Shaping a nanobody against a bacterial DUF5615 protein

The surface covered by the nanobody in this study lay on a bacterial DUF5615 domain-containing protein and comprised several β-strands with their flanking helices and loops. It mixed hydrophobic side chains with charged ones, many of them lysines and arginines. Nothing was assayed, and all structures and effects on binding were computed.

Target sequence: MRIPKFITDVNVEKGVVDFLRDEGYDVKWVADLDVAMSDQRLLDLANKEQRILVTNDKDFGELTFLQKKLSVGIILIRIKGRKASDKVKLTKKLLQDHSDRLPNHFVVVSRTKFRFIPMGRSQ

Starting nanobody: DVQLVESGGGLVQPGGSLRLSCAASGFTLSTRDSGWFRQAPGKEREFIGAILDGDDLIFYAVSVKGRFTISRDNSKNTLYLQMNSLRPEDTAVYYCAADGEDAEFDDDFKYWGQGTLVTVSS

Predicted structure:
Amino acid sequence: MRIPKFITDVNVEKGVVDFLRDEGYDVKWVADLDVAMSDQRLLDLANKEQRILVTNDKDFGELTFLQKKLSVGIILIRIKGRKASDKVKLTKKLLQDHSDRLPNHFVVVSRTKFRFIPMGRSQ
Amino acid sequence: DVQLVESGGGLVQPGGSLRLSCAASGFTLSTRDSGWFRQAPGKEREFIGAILDGDDLIFYAVSVKGRFTISRDNSKNTLYLQMNSLRPEDTAVYYCAADGEDAEFDDDFKYWGQGTLVTVSS
Repeated sequence: MRIPKFITDVNVEKGVVDFLRDEGYDVKWVADLDVAMSDQRLLDLANKEQRILVTNDKDFGELTFLQKKLSVGIILIRIKGRKASDKVKLTKKLLQDHSDRLPNHFVVVSRTKFRFIPMGRSQ
Repeated sequence: DVQLVESGGGLVQPGGSLRLSCAASGFTLSTRDSGWFRQAPGKEREFIGAILDGDDLIFYAVSVKGRFTISRDNSKNTLYLQMNSLRPEDTAVYYCAADGEDAEFDDDFKYWGQGTLVTVSS
């Protein structure tokens, strides 16, 4: 089975990125690359390298999903006002229990729930 | 028993409007994620839109954004889909779906209605 690769936008906390890397995942963090990287360049890189997008940004995640700019997968972390450690705990649970469901899904992570929305094939 | 029942489908001319209803019984709809899907003959089931995470997040598919509106009436335990500016390609069986009561963090929509047919034709 293929192990997912990730790309995280600049606003994803370092603690989440560090957790993913400590678990052995291949993660590109926009803050390591170019803090001024445009959304389009981020999406181009994600598509080229087949990386699942991880983002805190509801609007960016929603727009990317709706416009089908990335079909590999999207994880939207919707835990407003919470510490990075809380996000790490939920990300850990998601990966431990559901890593095989991440490809081709828009996944919304909230405090109490993961919602897996199939991204569908569109041409 | 948990049940979702869609209604409001029918024949409508292009440019017309319909409102679909999804009446939930056996559970409280407002405590669940819920949404709408459709399936046209010979095609895969297509996501239309959903109310997720306690009304904090509402998504629509690109094909319907600006034309369709999802809403929920908690006093009637009913989910709605207002469809405006209908096109022939909107012809499909429309399904509502809802989350399970004690679903673990991982479940897709557990409950599905039987569907209501919408035909858009002149």

Residues were numbered sequentially along each chain, not by an antibody scheme, and belong to the nanobody unless assigned to the target. Each round mutated the parent sequence, the best design up to that point. The starting nanobody could not be placed reliably on the target.

In round 1, L52F+L57E+D99E+D106V left predicted binding about the same. There was still no dependable complex to interpret, and the starting sequence stayed.

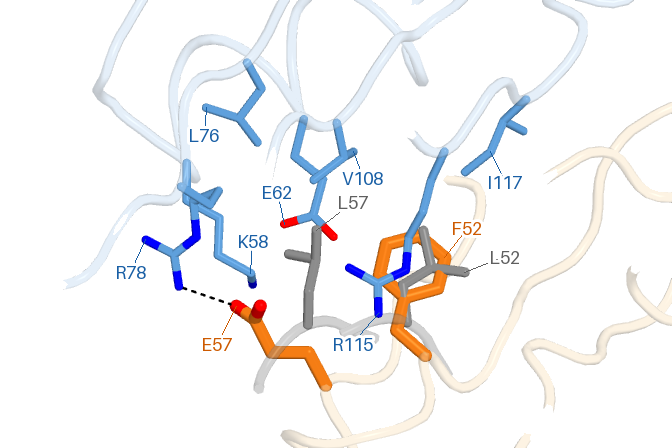
L57E and L52F near target Lys58, Arg78 and Arg115, with old side chains gray, new ones orange and target residues blue. Dashes in these pictures mark polar contacts in a single prediction; only those that persist from model to model count as bonds in the text.

When D107S was introduced in round 2, the modelled complex was tighter. A defined pose emerged, in which Ser107 of CDR3 hydrogen-bonded to target Arg101, made a backbone hydrogen bond with target Arg115 and rested against target Phe116. A small, neutral, polar side chain apparently suited this spot, and the mutation was kept.

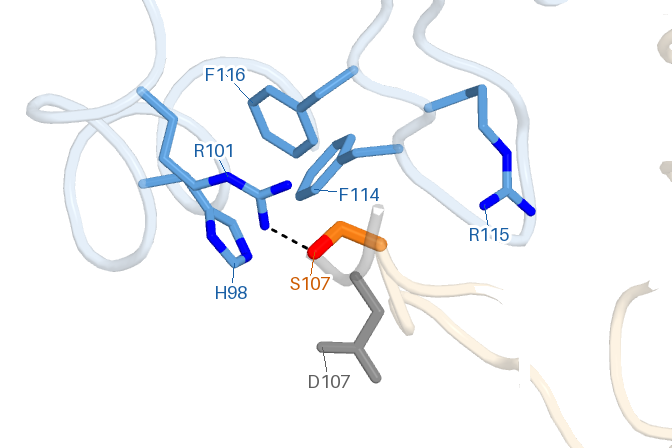
D107S beside target Arg101, Arg115 and Phe116.

The predicted effect of D53G+D56E+F59Y+S107L in round 3 was a large reduction in binding. In the parent sequence, Asp53 and Asp56 had paired with target Arg78, and Phe59 had touched target Glu62 and Phe106. The variant had no reliable pose and was dropped. Losing the Asp53 charge or the Ser107 hydroxyl may have contributed.

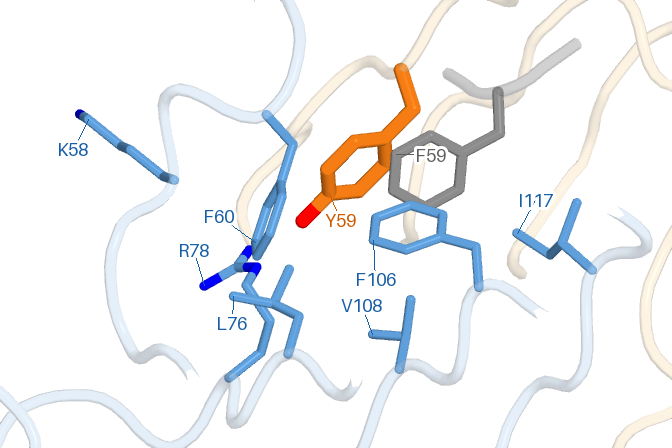
F59Y near target Leu76, Arg78 and Phe106.

In round 4, with L52F, predicted binding deteriorated. Leu52 of CDR2 had lain against target Val108 and Arg115, whereas the mutant could not be placed confidently. The larger ring perhaps fitted poorly in this parent sequence, which was retained.

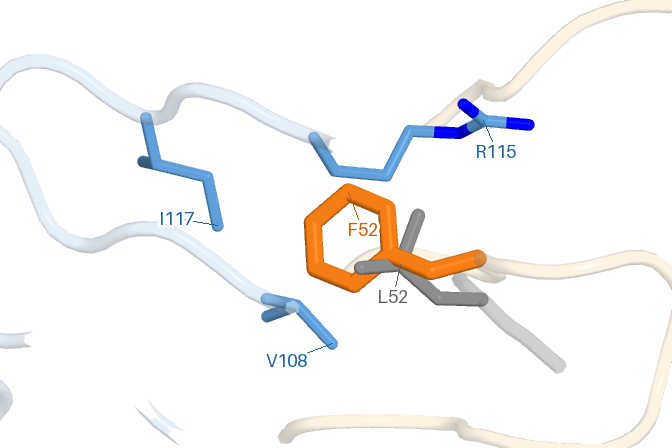
L52F beside target Val108, Arg115 and Ile117.

When L52W+L57F+F59R+F105Y was introduced in round 5, the computed complex was far weaker. All four original residues had made packing contacts, including Leu57 with target Lys58, Arg78 and Val108, and Phe105 with target Leu90, Lys93 and Phe114. Added bulk, or an arginine facing a basic surface, could explain why no clear pose remained. The set was discarded.

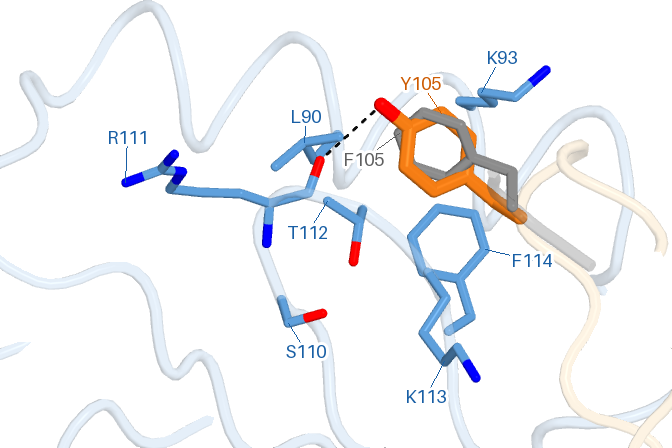
F105Y near target Leu90, Lys93 and Phe114.

The predicted effect of L52F+D102P+D106V+D108V in round 6 was an improvement, and all four were carried forward. Asp106 had only grazed the target, but Val106 packed against its His98 and Phe116. Val108 also met target Phe116, replacing a salt bridge to target Arg101, while Pro102 made little contact. Phe52 now lay on target Arg115 and Ile117. Covering hydrophobic surface plausibly helped, and the contrast with round 4 suggested that the companion mutations accommodated or outweighed L52F.

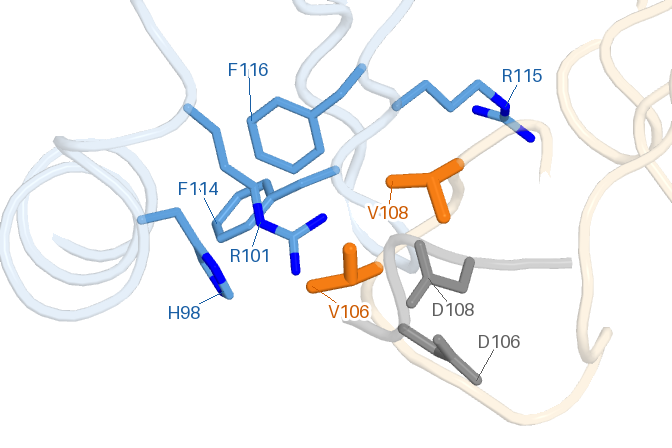
D106V and D108V beside target His98, Arg101 and Phe116.

In round 7, with D53E+E104Q+F105R+S107N, predicted binding deteriorated sharply. The backbones of Phe105 and Ser107 had paired with the target strand at Phe114 and Phe116, but the variant lacked a credible pose and was rejected. Arg105 may have been repelled by target Lys93, and Asn107 may have disturbed the pairing.

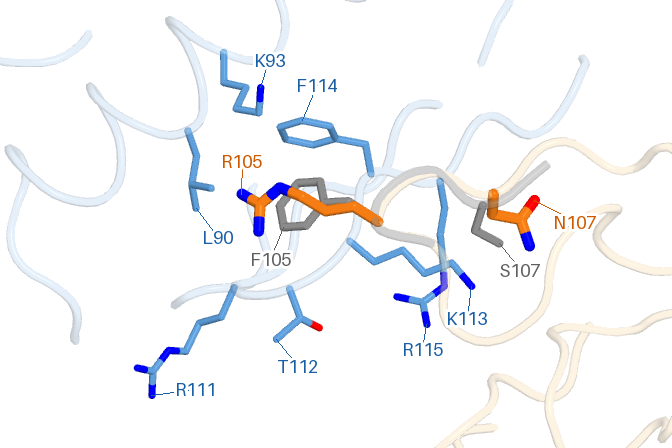
F105R and S107N near target Lys93, Phe114 and Arg115.

When L57E+F105E was introduced in round 8, the modelled complex was tighter, giving a new parent sequence. Leu57 had simply touched target Lys58, whereas Glu57 formed salt bridges with both it and target Arg78. Glu105 gave up much of the ring's packing but kept the backbone bond, paired with target Lys93 and hydrogen-bonded to target His98. Together, these attractions seemingly outweighed the lost packing and the like charge of nearby target Asp97.

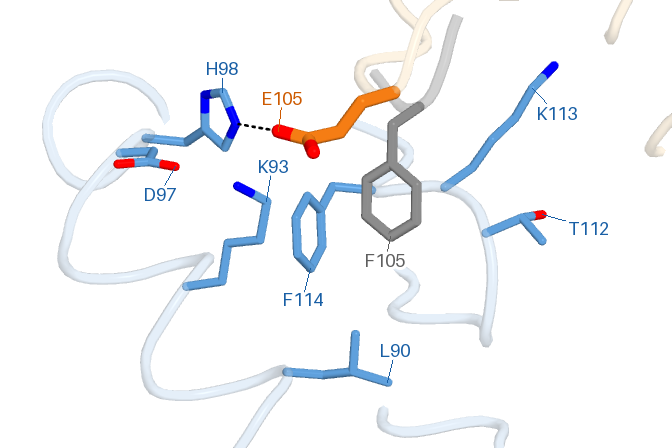
F105E beside target Lys93, Asp97 and His98.

The predicted effect of I58Q in round 9 was roughly neutral, and it was not kept. Both residues made a backbone hydrogen bond with target Lys58, a contact that presumably depended little on the side chain.

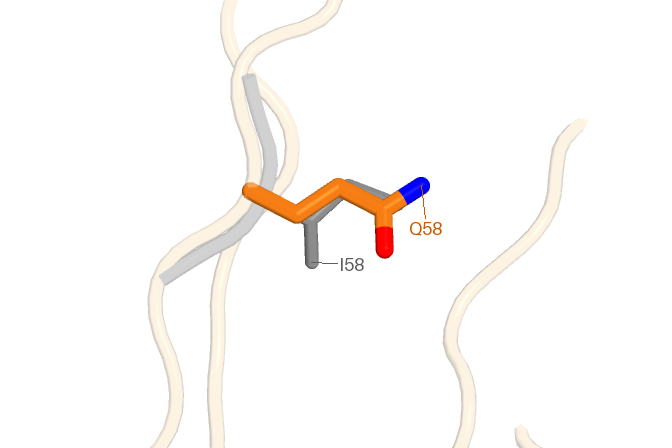
I58Q, with no target residue close enough to be drawn.

In round 10, with F52P+D99G+S107G+F109A, predicted binding deteriorated greatly. Phe52 and Phe109 had both covered target Ile117, Asp99 had paired with target Lys113, and Ser107 had bonded to the target strand. Removing two rings while loosening CDR3 with glycines may explain the loss of a defined pose. The parent sequence stood.

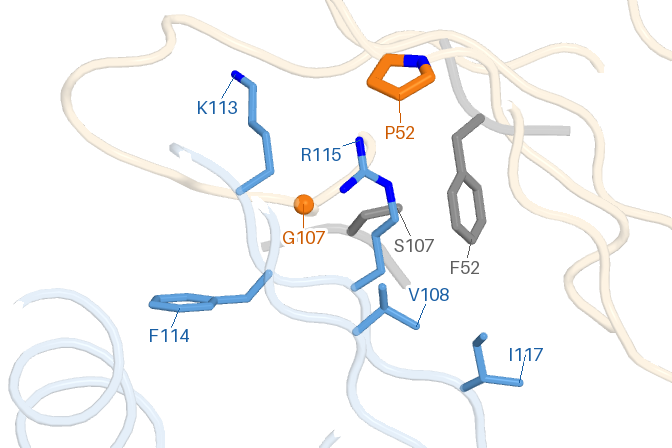
S107G and F52P near target Phe114, Arg115 and Ile117.

When D56G+D99E was introduced in round 11, the computed complex was scarcely different in strength, and neither mutation was adopted. Position 56 had no lasting contact before or after, and Glu99 preserved the salt bridge to target Lys113.

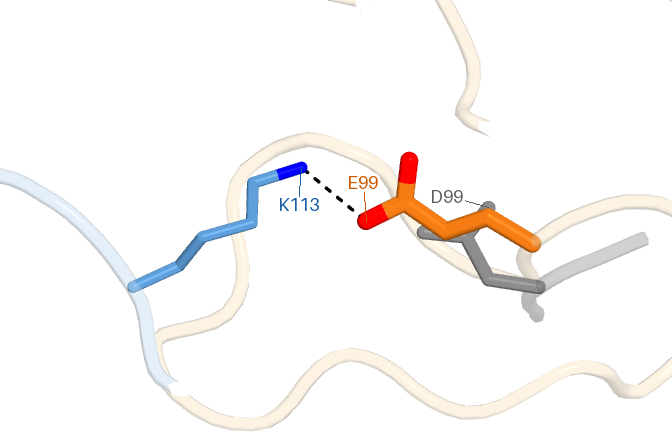
D99E beside target Lys113.

The predicted effect of S34M+D99E+V106D+V108T in round 12 was a large reduction in binding, and the set was dropped. Ser34 had made no steady contact, but both valines had covered target Phe116. With D99E tolerated in the previous round, making the valines polar seemed the likeliest reason that no reliable pose survived.

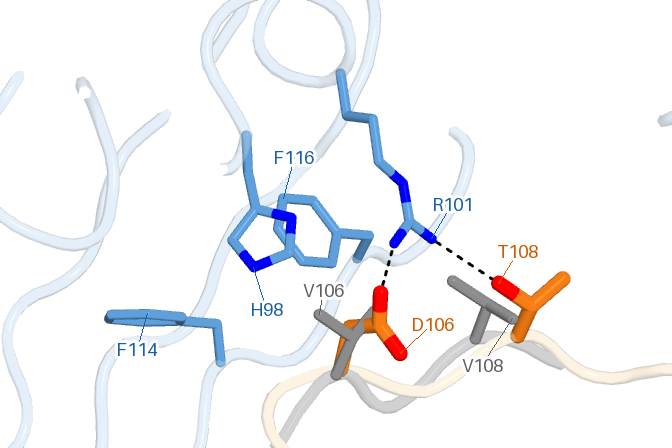
V106D and V108T near target His98, Arg101 and Phe116.

In round 13, S30G+S34M+I58K+V106I left predicted binding essentially unchanged and was not retained. The two CDR1 positions still lacked steady contacts, and Lys58 kept the backbone bond. Ile106, like valine, lay against target His98 and Phe116, suggesting that either branched hydrophobic residue served.

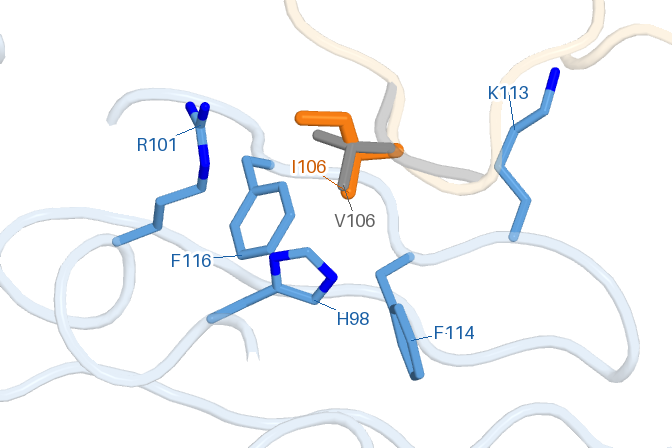
V106I beside target His98, Phe114 and Phe116.

When D53S+I58K+A103D+E104S was introduced in round 14, the modelled complex was tighter, and all four entered the parent sequence. Ser53 replaced the aspartate's salt bridges to target Lys113 and Arg115 with hydrogen bonds. Lys58 kept its backbone bond, and positions 103 and 104 made little or no contact. Target Lys113 gained packing from Ser107 but lost its salt bridge with Asp99. These contacts did not clearly explain the gain.

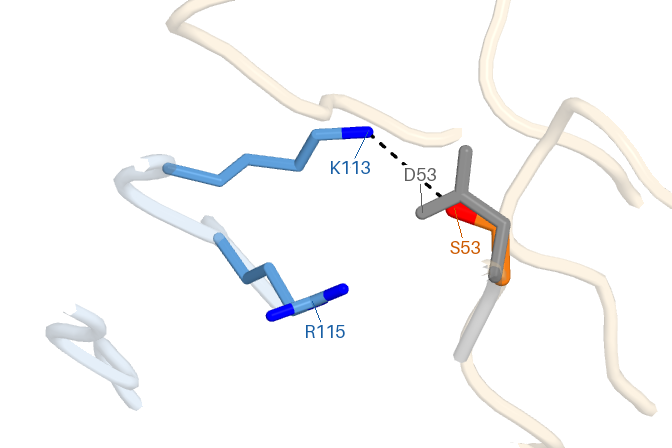
D53S beside target Lys113 and Arg115.

The predicted effect of F59Y+S107I in round 15 was a reduction in binding, so neither was kept. Tyr59 retained the ring's packing and added a hydrogen bond to target Arg78, while Ile107 preserved serine's contacts. Glu57, however, lost its salt bridge to target Lys58. That loss or crowding at 107 may have mattered, but the cause remained unclear.

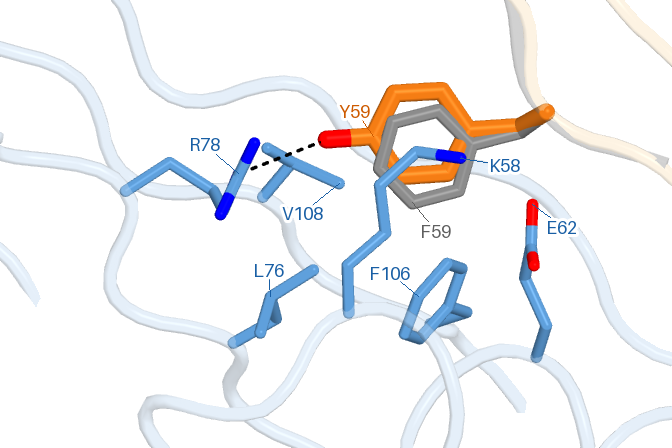
F59Y beside target Lys58, Glu62, Leu76 and Arg78.

In round 16, with F52I+S107R, predicted binding deteriorated, and the pair was rejected. Ile52 still touched target Arg115 but no longer reached target Val108 or Ile117. Arg107 kept the backbone pairing yet brought positive charge beside target Lys113 and Arg115. Either lost packing or repulsion could have been responsible.

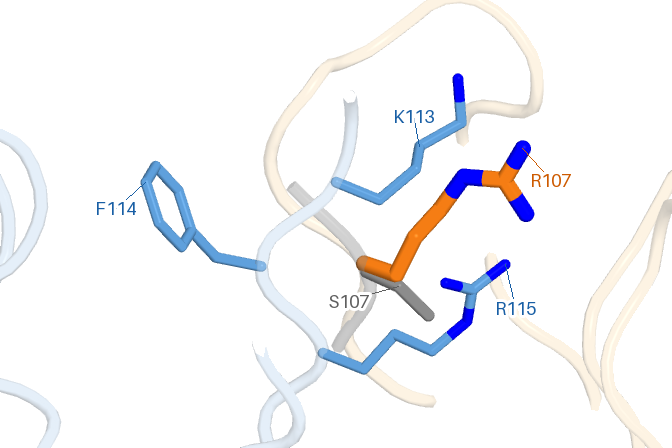
S107R beside target Lys113, Phe114 and Arg115.

The best design overall came from round 14 and carried L52F+D53S+L57E+I58K+D102P+A103D+E104S+F105E+D106V+D107S+D108V. It was predicted to bind far better than the start, with moderate confidence in the interface.

Final nanobody: DVQLVESGGGLVQPGGSLRLSCAASGFTLSTRDSGWFRQAPGKEREFIGAIFSGDDEKFYAVSVKGRFTISRDNSKNTLYLQMNSLRPEDTAVYYCAADGEPDSEVSVFKYWGQGTLVTVSS

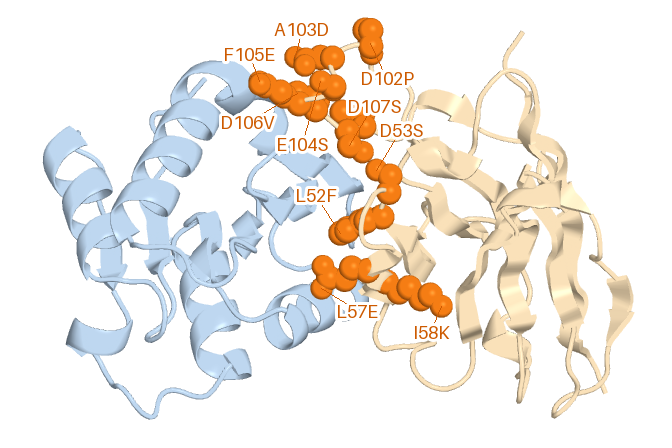
The final complex, with the target pale blue, the nanobody pale orange and side chains that differ from the start as orange spheres.

Taken together, the predictions favored a CDR3 whose backbone at 105 and 107 paired with target Phe114 and Phe116. The preferred side chains were glutamate at 105, facing target Lys93; branched hydrophobic residues at 106 and 108, covering target Phe116; and serine at 107, the only gain traced to a single mutation. In CDR2 they favored serine at 53, glutamate at 57 between target Lys58 and Arg78, and phenylalanine at 59 against target Leu76 and Phe106. Phe52, Phe109 and framework Phe47 covered target Ile117, while framework Lys65 paired with target Asp59 and Glu62. Although the evidence came from combined mutations, the predictions argued against positive charge at 59, 105 or 107, bulk or glycine at 107, polar residues at 106 and 108, and removing the rings around target Ile117.